Substitutions in an antibody Fv modelled against the sulfur carrier protein ThiS

The target was the sulfur carrier protein ThiS from Castellaniella: MNPDDTNPTPNIITVHVNGQPLTVPAGSSLLQVLTHLTAGAEEVDSGRIATALNGQHIARGLRDQTLLTQGDHITTFEPITGG

The starting Fv had a heavy chain (HC) and a light chain (LC), each numbered sequentially: VH: QVQLVQSGAEVKKPGASVKVSCKAFGYIFTFGNIHWVRQAPGQGLEWVGWINTDLGTTRYAQKFQGRVTMTRDTSISTAYMELSRLRSDDTAVYYCARADFLNPVSLNSWGQGTMVTVSS VL: DIQMTQSPSSVSASVGDRVTIACQASQYSGNNLNWYQQRPGKAPQLLIYKASTLQSGVPSRFSGSGSGTDFTLTINSLQPEDFATYYCQQQRLGLFTFGGGTKLEIK

All structures and all effects of substitutions were computational predictions, not measurements.

The first mutant carried HC p.Asp54Tyr. The aspartate, in CDR-H2, lay against target Leu22 and hydrogen bonded to the backbone of Thr23. The mutant ranked worse than the starting design, which remained the current lead. It could not be placed reliably; the bulky ring probably could not reproduce the short carboxylate's bond.

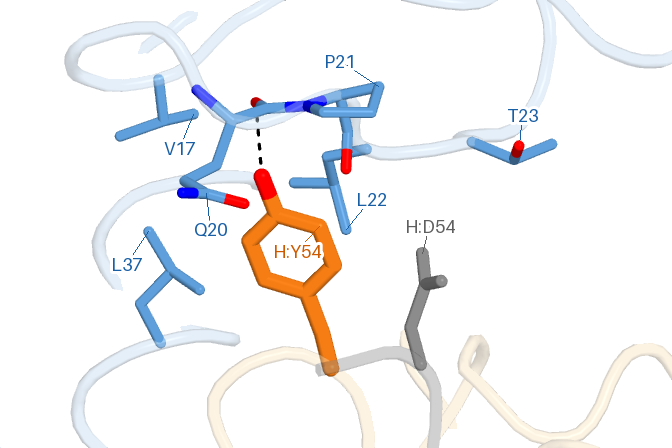
HC p.Asp54Tyr near target Leu22 and Thr23, with the old side chain gray, the new one orange and target residues blue. These views use one predicted model apiece and draw its polar contacts as dashes; only those that persist from model to model count as bonds in the text.

HC p.Asp54Arg replaced the same aspartate, together with LC p.Gly94Ala at a CDR-L3 glycine that grazed target Thr38, Ala39 and Ala41. Computed binding went down. No dependable complex emerged, and although losing the aspartate's bond was again a plausible cause, the alanine could have contributed.

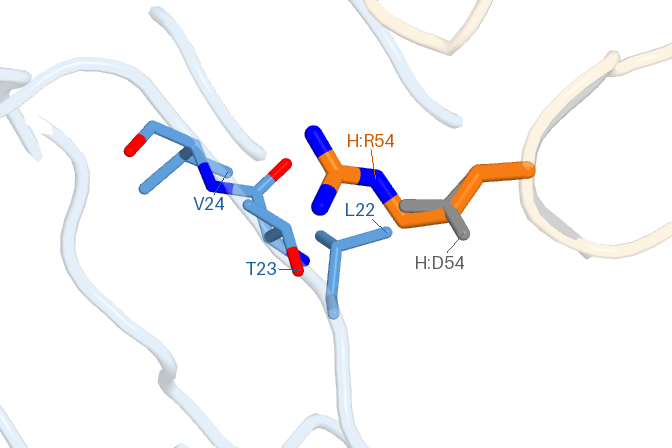
HC p.Asp54Arg, overlaid on the earlier pose, beside target Leu22, Thr23 and Val24.

In CDR-H3, HC p.Phe101Ser was combined with HC p.Val105Tyr. The phenylalanine sat among target Val24, Pro25, Ser28, Gln32, Val33 and His36, while the valine skimmed Thr35, Ala39 and Gly40. The modelled interaction became weaker. Its geometry was uncertain, but serine could hardly have covered the surface that the ring had buried.

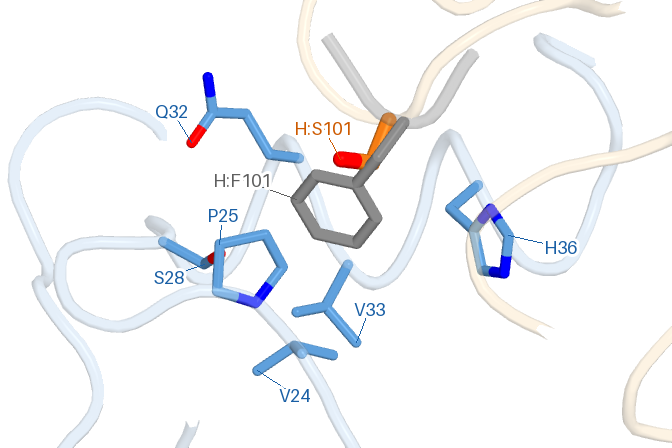
HC p.Phe101Ser among target Val24, Pro25, Val33 and His36.

The next mutant paired HC p.Leu102Tyr, at a leucine that brushed target Gln32, with LC p.Gly94Ser, at the glycine beside target Thr38. It ranked better and became the current lead. The tyrosine rested on target Pro25 and the serine hydrogen bonded to the Thr38 backbone; either might explain the gain. Elsewhere, packing was added on target Ala39, Gly40 and Val44 and lost on Leu37.

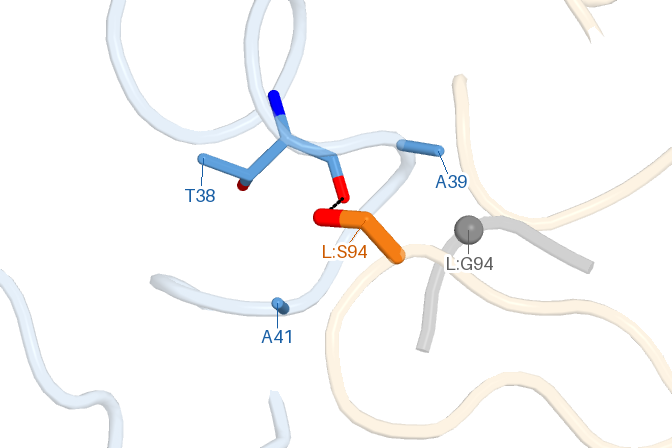
LC p.Gly94Ser beside target Thr38, Ala39 and Ala41.

HC p.Phe31Tyr added a hydroxyl to a CDR-H1 ring that contacted target Ile12, Thr23, Val24 and Pro25. The substitution was computed to be unfavorable. Tyrosine kept only Val24 and Pro25, the binder shifted, and LC Lys50 lost its salt bridge to target Glu43. The site may have lacked room for the longer side chain.

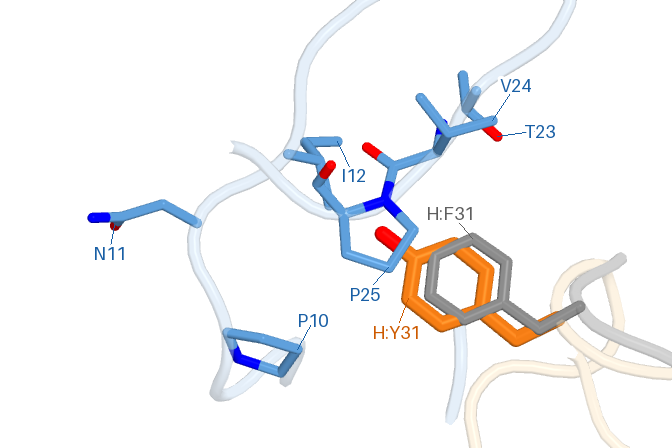
HC p.Phe31Tyr with target Ile12, Thr23, Val24 and Pro25.

LC p.Leu93Val shortened a residue that lay against target Arg48 and bonded through its own backbone to Asp45. Computed binding fell sharply, and no trustworthy pose was obtained. Valine branches close to the backbone and might have distorted CDR-L3.

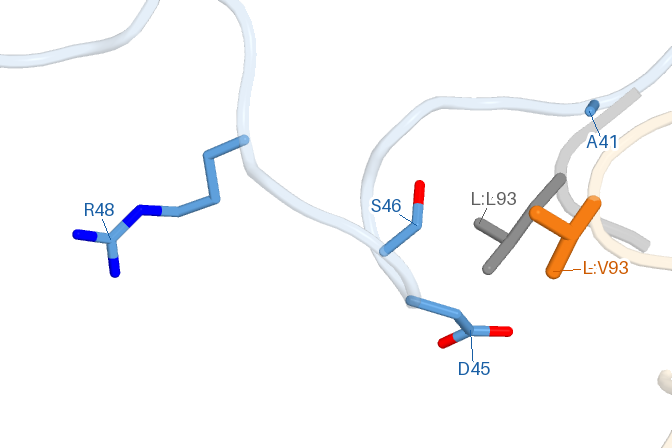
LC p.Leu93Val near target Asp45 and Arg48.

HC p.Val105Ala trimmed a side chain that now packed against target Gly40. The modelled interaction grew stronger, and this mutant became the current lead. Alanine only grazed target Ala39 and Gly40, so added contacts did not explain the result. A smaller residue perhaps let CDR-H3 settle more easily against that loop.

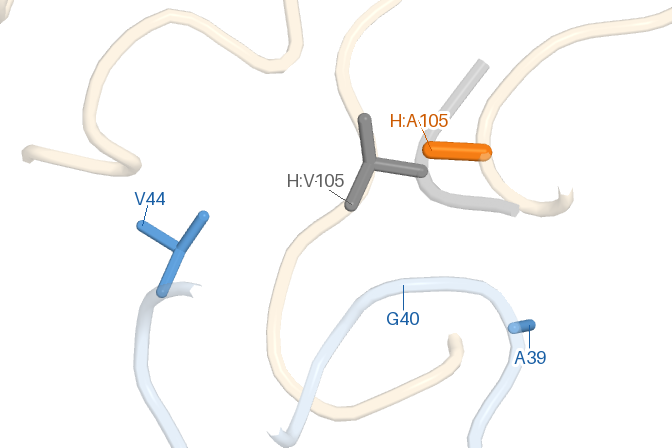
HC p.Val105Ala beside target Ala39, Gly40 and Val44.

HC p.Arg98Lys and HC p.Pro104Trp were introduced together. The arginine had no stable target contact, whereas the proline lay on target Thr35, His36 and Ala39. The mutant ranked far worse. Lysine remained unengaged, tryptophan exchanged His36 for Gly40, and the binder moved, losing the salt bridge to target Glu43. The indole was probably too large here, although its effect was not isolated.

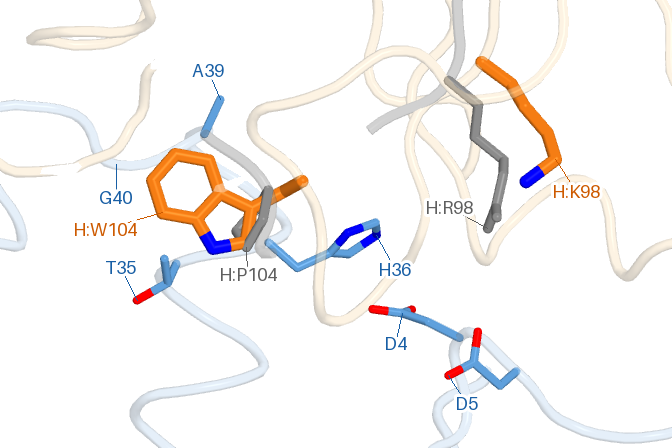
HC p.Pro104Trp and HC p.Arg98Lys with target Asp4, Thr35, His36 and Ala39.

HC p.Pro104Asn changed the same proline alongside LC p.Asn32Ala, at an asparagine that bonded to the target Gly40 backbone and touched Val44. The modelled interaction became much weaker. HC Asn104 formed hydrogen bonds to target Thr35 and Gly40, but LC Ala32 made no lasting contact and the salt bridge to target Glu43 disappeared. The new bonds apparently did not repay the loss of these contacts or of proline's rigidity.

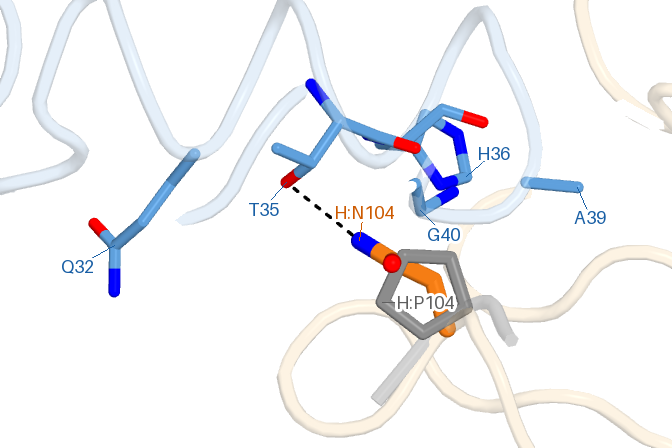
HC p.Pro104Asn near target Thr35, His36 and Gly40.

HC p.Trp50Glu replaced a CDR-H2 indole that covered target Thr38 and Ala39. It was computed to be strongly unfavorable, and the complex was poorly defined. Glutamate would offer less packing surface and put a charge where shedding water is likely to be costly.

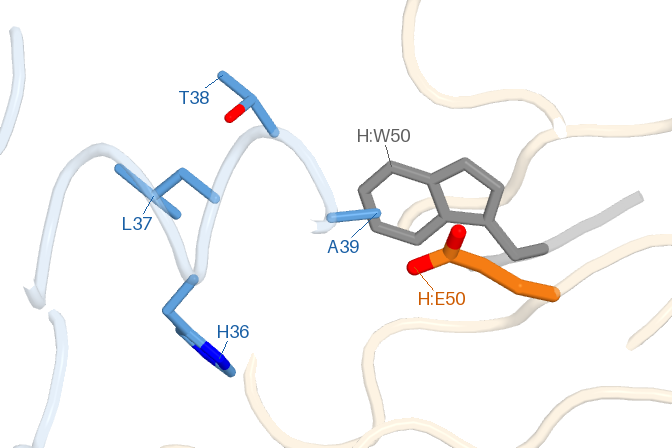
HC p.Trp50Glu beside target Thr38 and Ala39.

HC p.Phe31Trp and HC p.Asp54Ile altered two residues facing the target strand from Leu22 to Pro25. Computed binding dropped steeply. Tryptophan kept the phenylalanine's contacts and bonded to the target Thr23 backbone, while isoleucine touched Leu22 and Leu37 but lacked the aspartate's bond. HC Asn52 also lost a hydrogen bond to target His36, and HC Leu55 left target Leu22, suggesting that the new side chains disturbed CDR-H2.

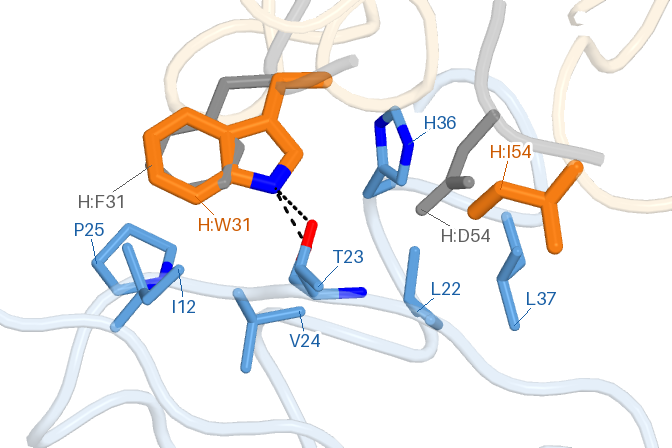
HC p.Phe31Trp and HC p.Asp54Ile with target Ile12, Leu22, Thr23 and Leu37.

HC p.Ala105Tyr, at the alanine skirting target Ala39 and Gly40, was tested with LC p.Ser56His, at a CDR-L2 position without persistent contacts. The pair ranked worse, even though tyrosine packed against target Thr35 and Gly40. Histidine did not engage the target, so bulk at HC position 105 was the likelier cause.

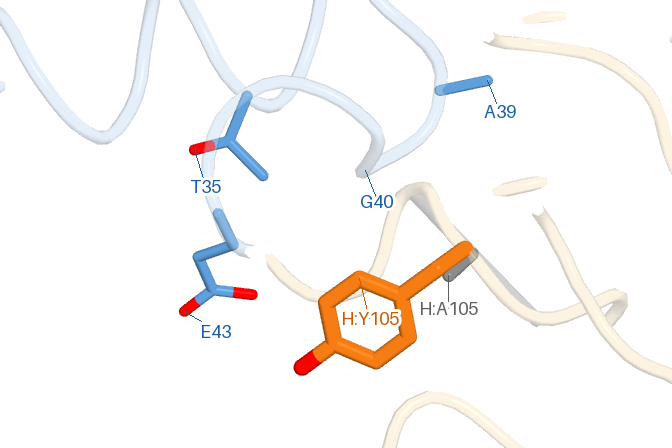
HC p.Ala105Tyr near target Thr35, Ala39 and Gly40.

HC p.Pro104Arg and LC p.Ser94Asn replaced the proline on target Thr35, His36 and Ala39 and the serine bonded to Thr38. The modelled interaction weakened greatly, leaving no credible binding orientation. Either larger side chain could have crowded this end of the target helix.

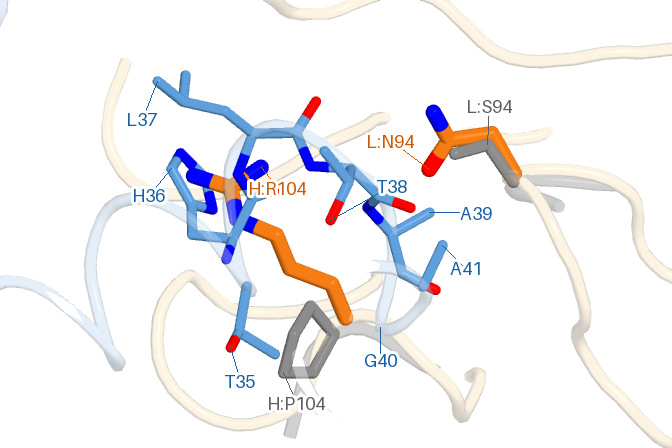
HC p.Pro104Arg and LC p.Ser94Asn, overlaid on the earlier pose, along target Thr35 to Ala41.

LC p.Ser56Gly, at the unengaged CDR-L2 serine, accompanied LC p.Arg92Asp, at an arginine in marginal contact with target Asp45. Computed binding went up, and both entered the current lead. Neither new residue held a target contact, so the effect was presumably indirect. HC Asp54 gained a hydrogen bond to target Thr23, LC Asn32 gained one to target Glu43, and LC Phe96 replaced LC Gln91 on target Ala39. LC Leu93 lost its bond to target Asp45.

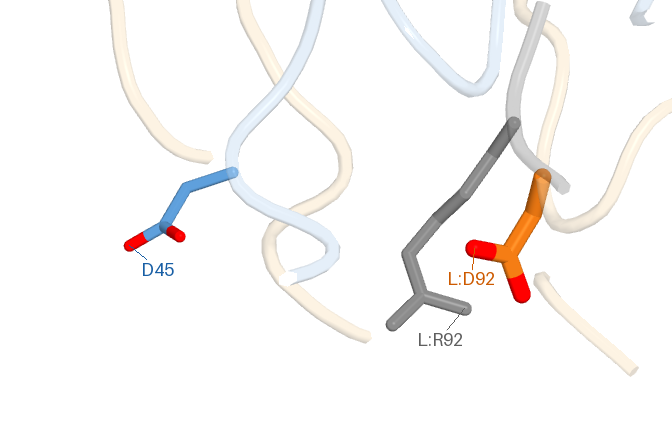
LC p.Arg92Asp near target Asp45.

Another mutant combined HC p.Gly26Lys, HC p.Asn52Asp and LC p.Phe96His. The glycine lightly touched target Asp4, the asparagine bonded to His36, and the phenylalanine rested on Ala39. It ranked far worse and gave no reliable structure. Added charge near target His36 or poorer packing on Ala39 might have been responsible, but the effects could not be separated.

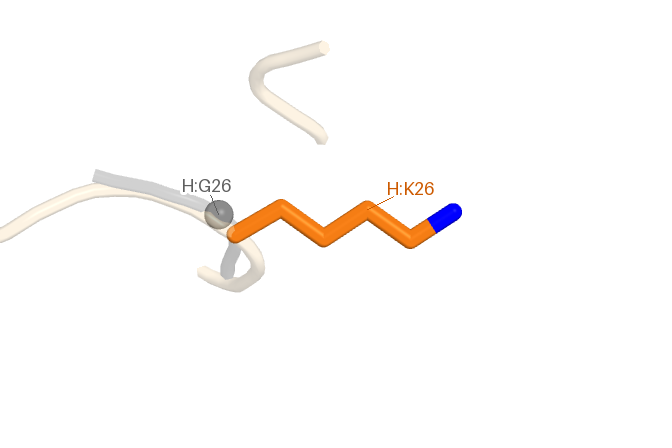
HC p.Gly26Lys, overlaid on the earlier pose, with no target residue close enough to draw.

HC p.Ile28Thr and HC p.Phe31Leu were combined with the reversion LC p.Asp92Arg. The isoleucine touched target Pro10, the phenylalanine touched Ile12 and Thr23 to Pro25, and the aspartate had no regular partner. The combination was computed to be favorable and became the current lead. Threonine formed a backbone-to-backbone hydrogen bond with target Pro8, leucine traded Ile12 for Pro10, and arginine stayed unengaged. HC Tyr27 now met target Pro8, and HC Asp100 met target Asp4 despite their like charges. A closer fit to the target's N-terminal segment may have outweighed the contacts lost by HC Asn52, LC Asn32 and LC Phe96.

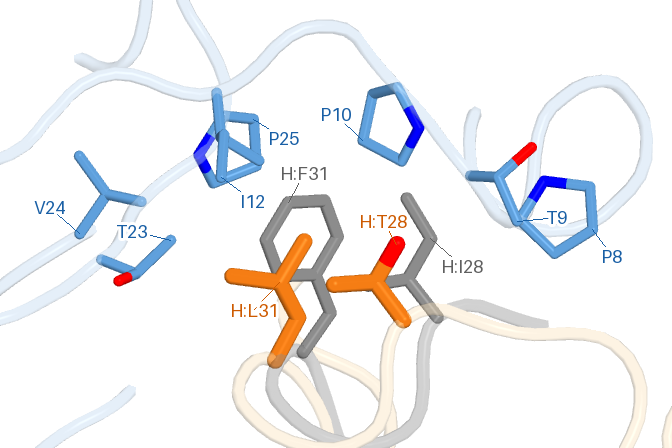
HC p.Phe31Leu and HC p.Ile28Thr with target Pro8, Pro10, Thr23 and Pro25.

HC p.Tyr27Leu and HC p.Thr30Val replaced the ring on target Pro8 and a threonine that skimmed Thr23. Computed binding was essentially unchanged, and the current lead was retained. Valine packed against target Thr23 and HC Asn52 regained its bond to target His36, but the Pro8 contacts, a hydrogen bond to Asn2 and a salt bridge to Asp4 were lost. Gains and losses seemingly cancelled.

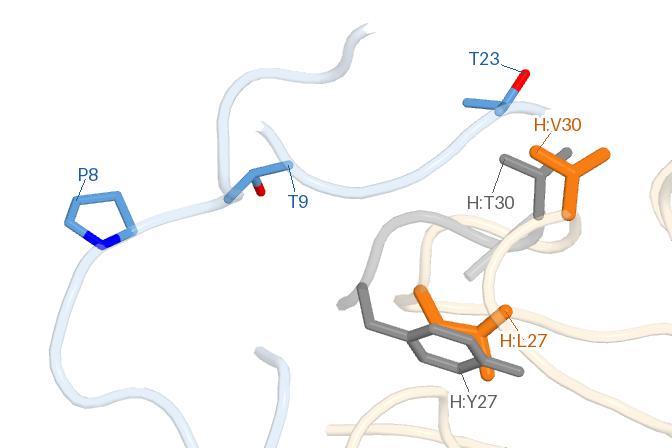
HC p.Thr30Val and HC p.Tyr27Leu with target Pro8, Thr9 and Thr23.

The best design overall ranked far better than the start and had a confidently predicted interface. It carried HC p.Ile28Thr, p.Phe31Leu, p.Leu102Tyr and p.Val105Ala, with LC p.Ser56Gly and p.Gly94Ser.

Its sequence was: VH: QVQLVQSGAEVKKPGASVKVSCKAFGYTFTLGNIHWVRQAPGQGLEWVGWINTDLGTTRYAQKFQGRVTMTRDTSISTAYMELSRLRSDDTAVYYCARADFYNPASLNSWGQGTMVTVSS VL: DIQMTQSPSSVSASVGDRVTIACQASQYSGNNLNWYQQRPGKAPQLLIYKASTLQGGVPSRFSGSGSGTDFTLTINSLQPEDFATYYCQQQRLSLFTFGGGTKLEIK

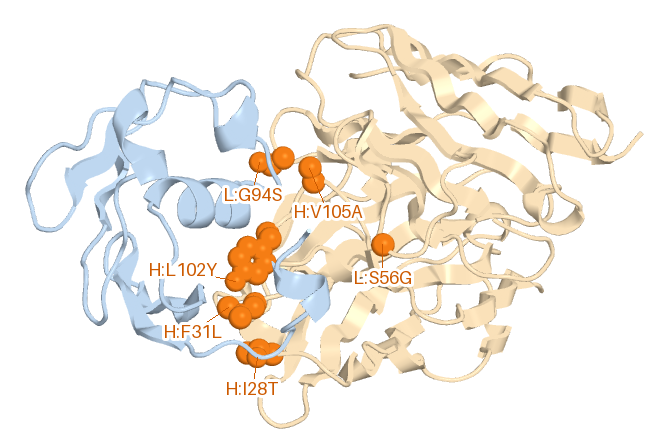
The final complex, with the target pale blue, the binder pale orange and side chains differing from the start as orange spheres.

Taken together, the predictions favored nonpolar cover for the target's Leu22 to Pro25 strand and the nearby helix: aromatic rings at HC positions 50, 101 and 102, leucines at HC 31 and 55, and compact proline and alanine at HC 104 and 105. They also favored short polar side chains bonding to the target backbone, with HC Asn33, HC Asp54, LC Asn32 and LC Ser94 reaching target His36, Thr23, Gly40 and Thr38, respectively. Salt bridges from HC Arg98 to target Asp4 and from LC Lys50 to target Glu43 supplemented these contacts.

Single substitutions argued against tyrosine at HC 31 or 54, glutamate at HC 50 and valine at LC 93. Combined mutants argued, less directly, against removing the ring at HC 101, replacing HC Pro104 or placing a ring at HC 105. Extra contacts from larger side chains did not reliably raise computed binding, particularly when they came at the expense of existing polar interactions.